Student: What is the target, and how does the starting design sit on it?

Tutor: It is a STAS/SEC14 domain-containing protein from an unclassified Sphingomonas.

Target sequence: MDGELSVTFDLIGGAVQARGTGIWSPPQVKGYFEDWRHVVKAVHANGLAVSAFVDMGEGLAQSDEVAGIIATMTRNIYRPGDAVAMLVSNSLAKNQMRRTLDARYHEYFISRSAAQTWLKGRAVRGPAAPPAVPTARFGRGL

Starting design: MSIIEQLEEYIKFAEDLIAKVQAMEYKDIDAHLNALVQLNVLKKALQEWLAAVRKLKEMGEEPTEEEKEEFLKWVEERKEKVKKMYEELKAQ

This 92-residue minibinder lays helix 2 across the target's helix from D35 to N46 and nearby F9, L11 and G14. The end of helix 2, the following loop and helix 3 hold the target's proline-rich loop, around P130 to F138. Every structure and binding outcome here is computed, not measured.

Student: The first trial makes I29R and N34T in helix 2. I29 rests on target H38, while N34 grazes target A42 and N46. What happens?

Tutor: The pair is predicted to strengthen binding and enters the working design. R29 keeps the H38 contact and adds a salt bridge to target D35, while T34's backbone hydrogen-bonds to N46. Either could explain the gain.

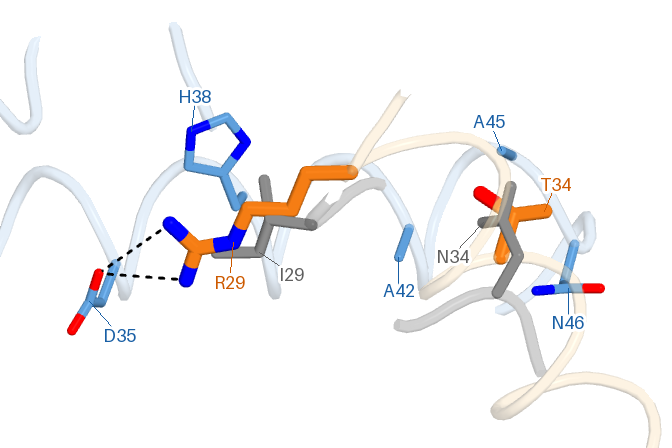
I29R and N34T near target D35, H38 and N46, with old side chains gray, new ones orange and target residues blue. In every panel, a dashed line is a polar contact in that particular model; the text counts only contacts that most of the models share.

Student: Next come R29I and W49F. R29 pairs with target D35; W49 lies against target V133 and P134 and hydrogen-bonds to A132's backbone.

Tutor: This comes out behind in the prediction. Both positions keep some packing, but the salt bridge and hydrogen bond disappear. Either loss might matter.

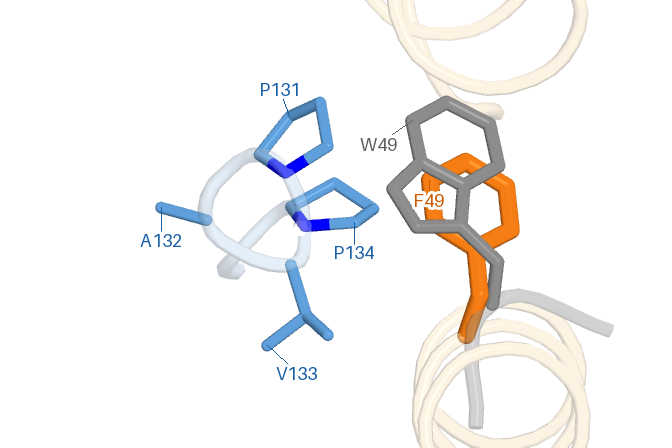
W49F beside target P131 to P134.

Student: What about L33I with A52I? In helix 2, L33 touches target H38 and V39, and A52 touches target V133 and P134.

Tutor: The variant is predicted to bind far worse, with no reliable placement on the target. Isoleucine branches close to the backbone and may fit poorly at either site.

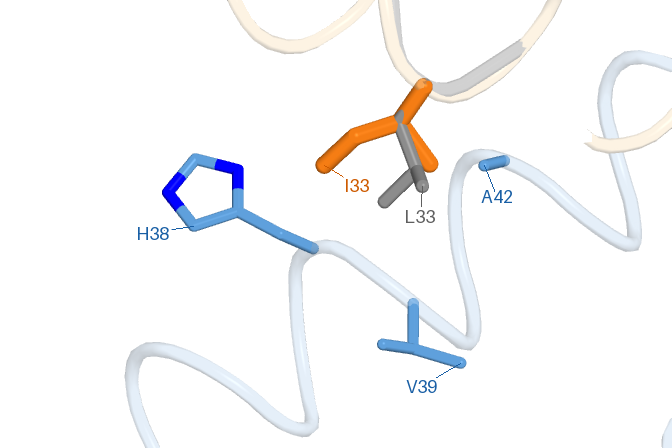
L33I overlaid on the earlier pose, with target H38, V39 and A42.

Student: Now T34S joins W49F. T34's backbone bonds to target N46, and W49 to target A132.

Tutor: Predicted binding is about the same, so the working design stays. S34 also bonds to N46, and F49 keeps the packing. W49's hydrogen bond seems dispensable, which points to R29I as the earlier liability.

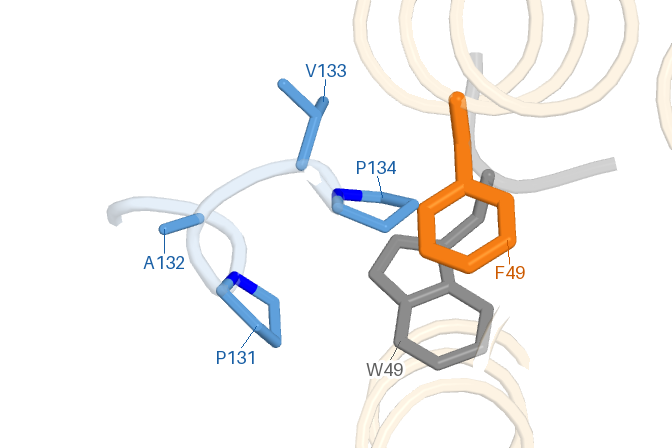
W49F against target A132, V133 and P134.

Student: And R29M with V41I? R29 contacts target D35 and H38, while binder V41 just brushes target L48.

Tutor: The modelled interaction gets weaker, and its geometry is uncertain. Methionine cannot form the salt bridge, though the larger I41 may also contribute.

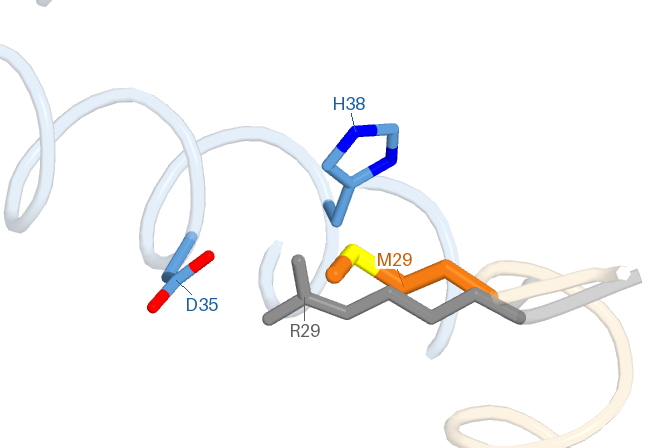
R29M near target D35 and H38.

Student: E48D shortens a helix 2 side chain that hardly reaches target V133.

Tutor: The prediction is essentially unchanged, and the substitution is left out. D48 is just as marginal a contact, and keeps the charge.

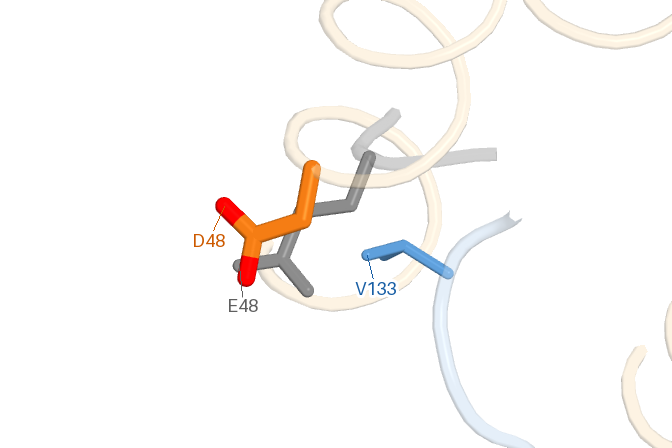
E48D beside target V133.

Student: In helix 3, what do E67K and W74I do? E67 forms a salt bridge with target R137. W74 covers target A129 to P131 and bonds to the backbone of A128 and A129.

Tutor: They are predicted to weaken binding greatly, leaving no dependable pose. Lysine could repel R137, and isoleucine lacks tryptophan's broad ring and hydrogen-bond donor. The two effects cannot be separated.

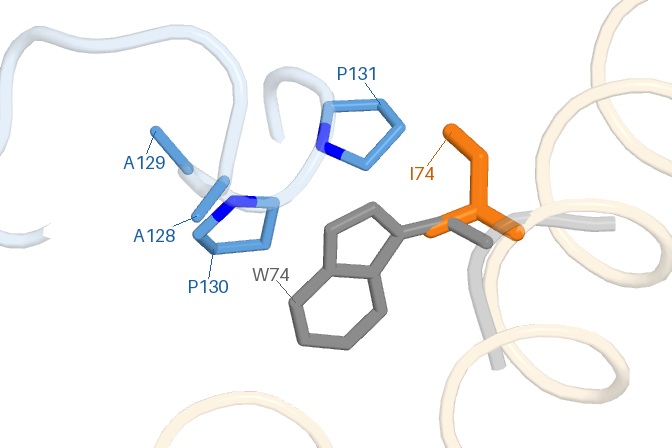
W74I overlaid on the earlier pose, with target A128 to P131.

Student: Then R29N and L33F, replacing the partner of target D35 and the leucine on target H38 and V39?

Tutor: That design is predicted to bind more weakly. N29 touches only H38. F33 reaches target F9 and D35 as well, but T34's bond to target N46 goes. The missing salt bridge or the bulkier ring could be responsible.

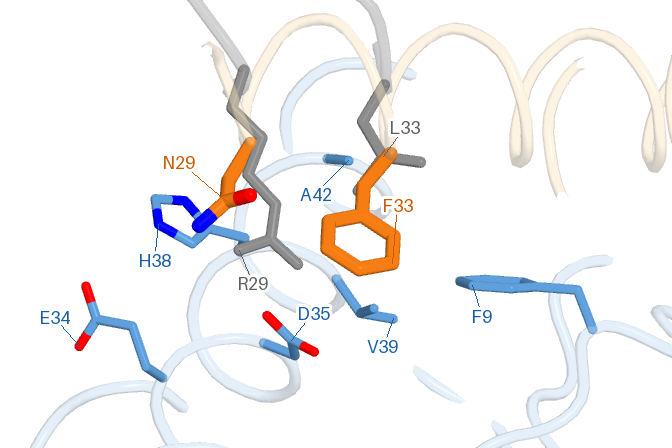
L33F and R29N among target F9, D35, H38 and V39.

Student: Q38K and N40E put charges in helix 2, where Q38 leans on target N46 and N40 on target L11.

Tutor: Together they come out ahead in the prediction, and both are carried forward. K38 hydrogen-bonds to N46, and E40 touches target G13 as well as L11. Their longer side chains may reach better, though neither is isolated here.

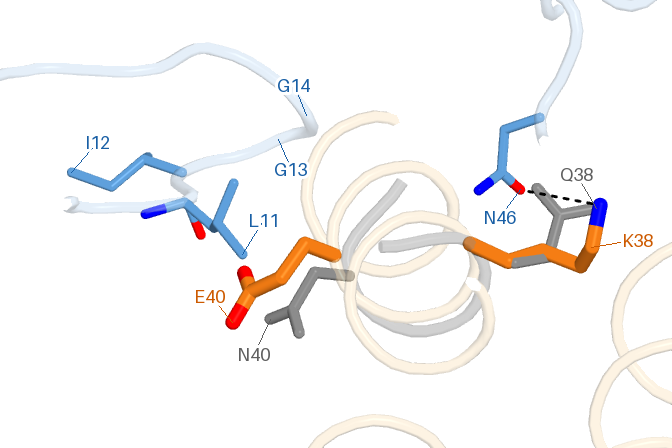
N40E and Q38K with target L11, G13 and N46.

Student: R78N replaces a helix 3 arginine that bonds to the backbone of target A128. How does it fare?

Tutor: It is predicted to bind more tightly and joins the working design. N78 makes no lasting contact with the target, so the contacts do not explain the gain.

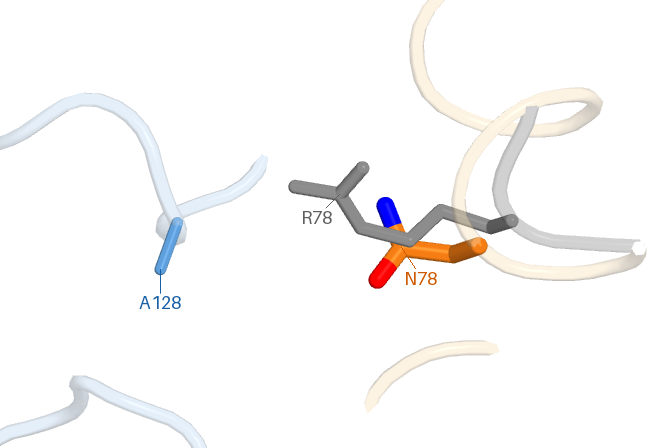
R78N near target A128.

Student: What of L33S and E62P? L33 now sits against target H38, V39 and A42, and the backbone of loop residue E62 bonds to target R137.

Tutor: The modelled interaction gets much weaker. S33 only skims A42, P62 has no persistent contact, and R29 and E40 lose some packing. Serine probably leaves the nonpolar patch unfilled, while proline lacks a backbone NH and may distort the loop.

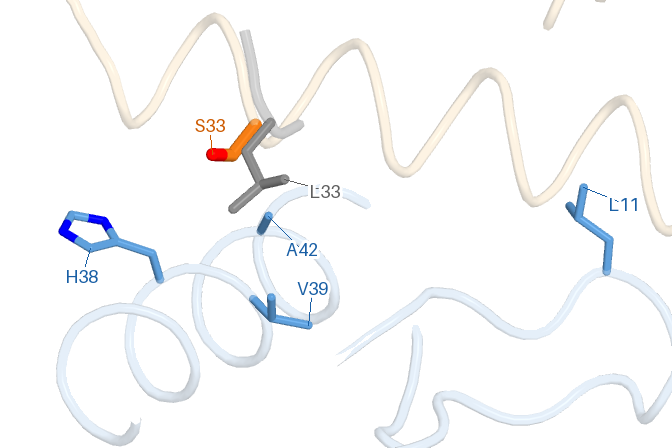
L33S with target L11, H38, V39 and A42.

Student: K38Q alone restores glutamine where lysine bonds to target N46.

Tutor: The reversal is predicted to weaken binding. Q38 still touches N46 but loses the hydrogen bond. This isolates a benefit of lysine, plausibly through that bond.

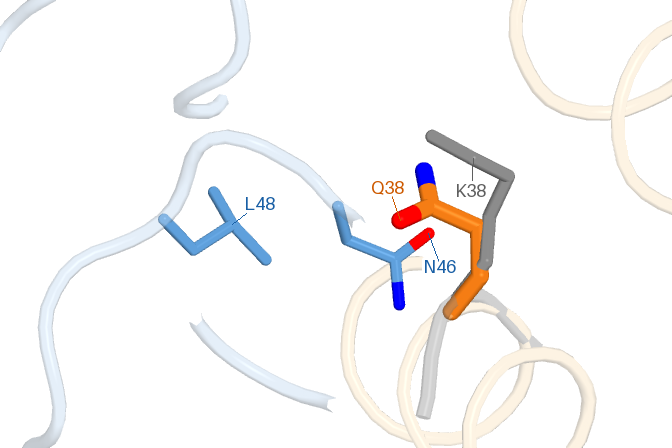
K38Q beside target N46 and L48.

Student: Suppose W49F comes with M59F. W49 contacts target A132 to P134, and M59, ending helix 2, touches target A136.

Tutor: They come out about level in the prediction and are not kept. F49 retains only P134, while F59 adds target F138. Either aromatic seems acceptable at 49, although the changes could offset each other.

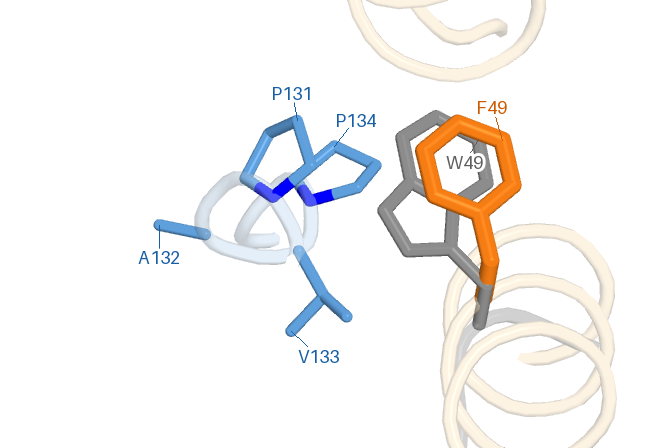
W49F alongside target P131 to P134.

Student: And L33V with W74R? L33 lies on target H38, V39 and A42, and W74 along target A128 to P131.

Tutor: This variant is predicted to bind much more weakly, and no trustworthy pose emerges. Valine may be too short, and arginine may be a poor substitute for a ring against prolines. Neither can be blamed alone.

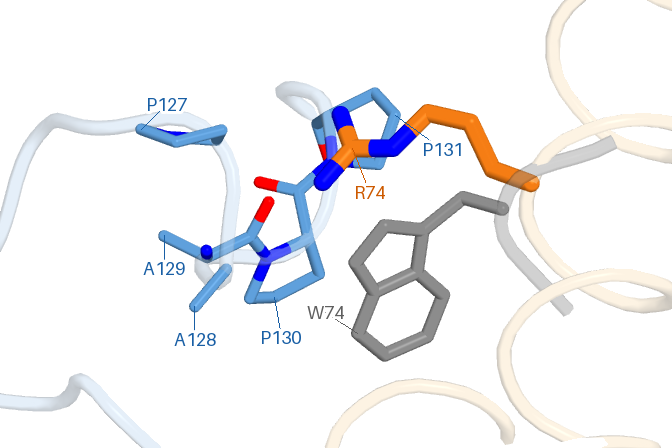
W74R overlaid on the earlier pose, with target P127 to P131.

Student: E61F changes a loop residue that touches target A136 and bonds to the backbone of target R137.

Tutor: Predicted binding hardly moves, so E61 stays. F61 keeps the A136 contact without the hydrogen bond, suggesting that bond is not essential.

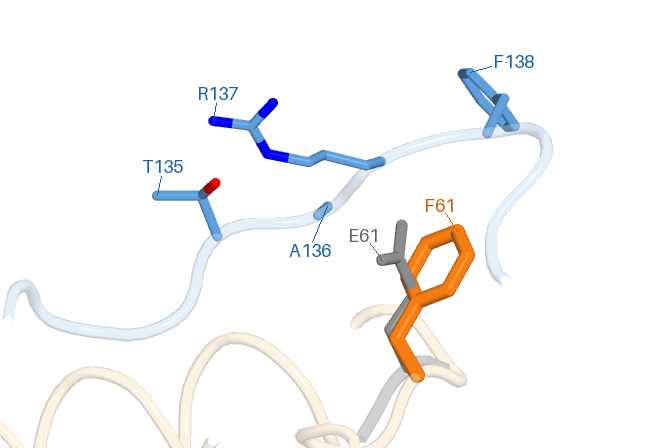
E61F near target T135 to F138.

Student: What does E48D do in the present working design, where E48 still grazes target V133?

Tutor: Again the prediction shows no real difference, and E48 remains. D48 likewise barely reaches V133, so side-chain length seems unimportant here.

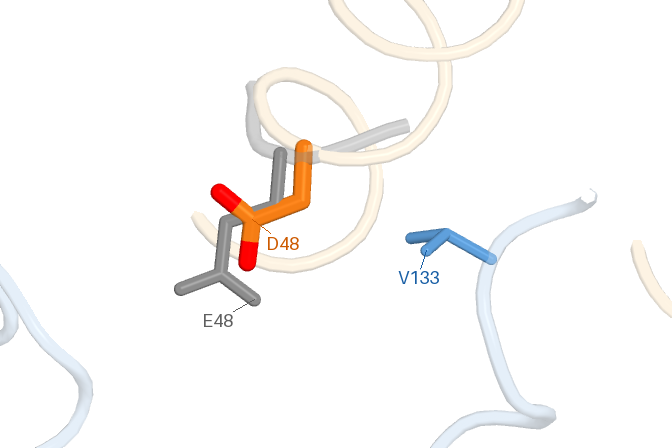
E48D next to target V133.

Student: How about K44R and A52P in helix 2? K44 touches target G13, and A52 meets target V133 and P134.

Tutor: The pair comes out behind in the prediction. R44 shifts to target L11, P52 loses P134, and nearby L56 loses target T135. Proline may disturb the helix, but the arginine could contribute too.

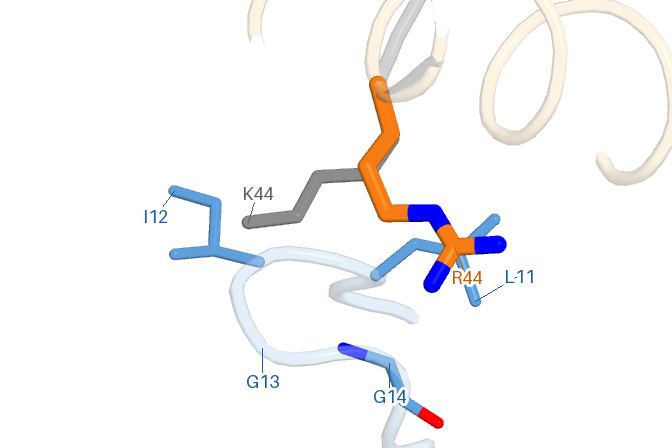
K44R with target L11 to G14.

Student: Which design is best overall?

Tutor: The one carrying I29R, N34T, Q38K, N40E and R78N. It is predicted to bind far better than the start, with a confidently modelled interface.

Final design: MSIIEQLEEYIKFAEDLIAKVQAMEYKDRDAHLTALVKLEVLKKALQEWLAAVRKLKEMGEEPTEEEKEEFLKWVEENKEKVKKMYEELKAQ

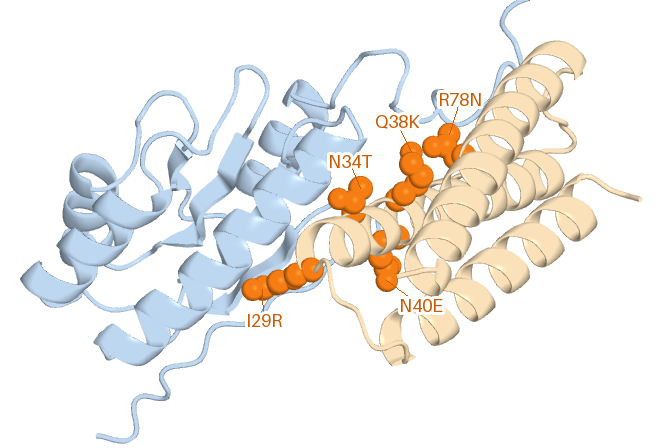
The final complex, target pale blue and binder pale orange, with side chains that differ from the start as orange spheres.

Student: So what does this target want from a binder?

Tutor: Along the target's helix, the predictions favor binder R29 opposite D35, leucine at 33 against H38, V39 and A42, and lysine at 38 reaching N46. Binder D30 pairs with target K41 throughout to the final design, but was never varied. Threonine or serine suits position 34, and E40 fits beside target L11.

Along the proline-rich loop, they favor an aromatic at binder position 49, a small alanine at 52, E67 opposite target R137, and W74 over the target's P130 and P131. Asparagine is preferred to arginine at binder position 78, while 48 and 61 tolerate the changes tried.

The predictions argue against removing the charge at 29, reshaping L33, replacing W74, reversing the charge at 67, enlarging A52, or putting proline at 52 or 62. Those warnings all come from paired substitutions, so each position's share remains uncertain.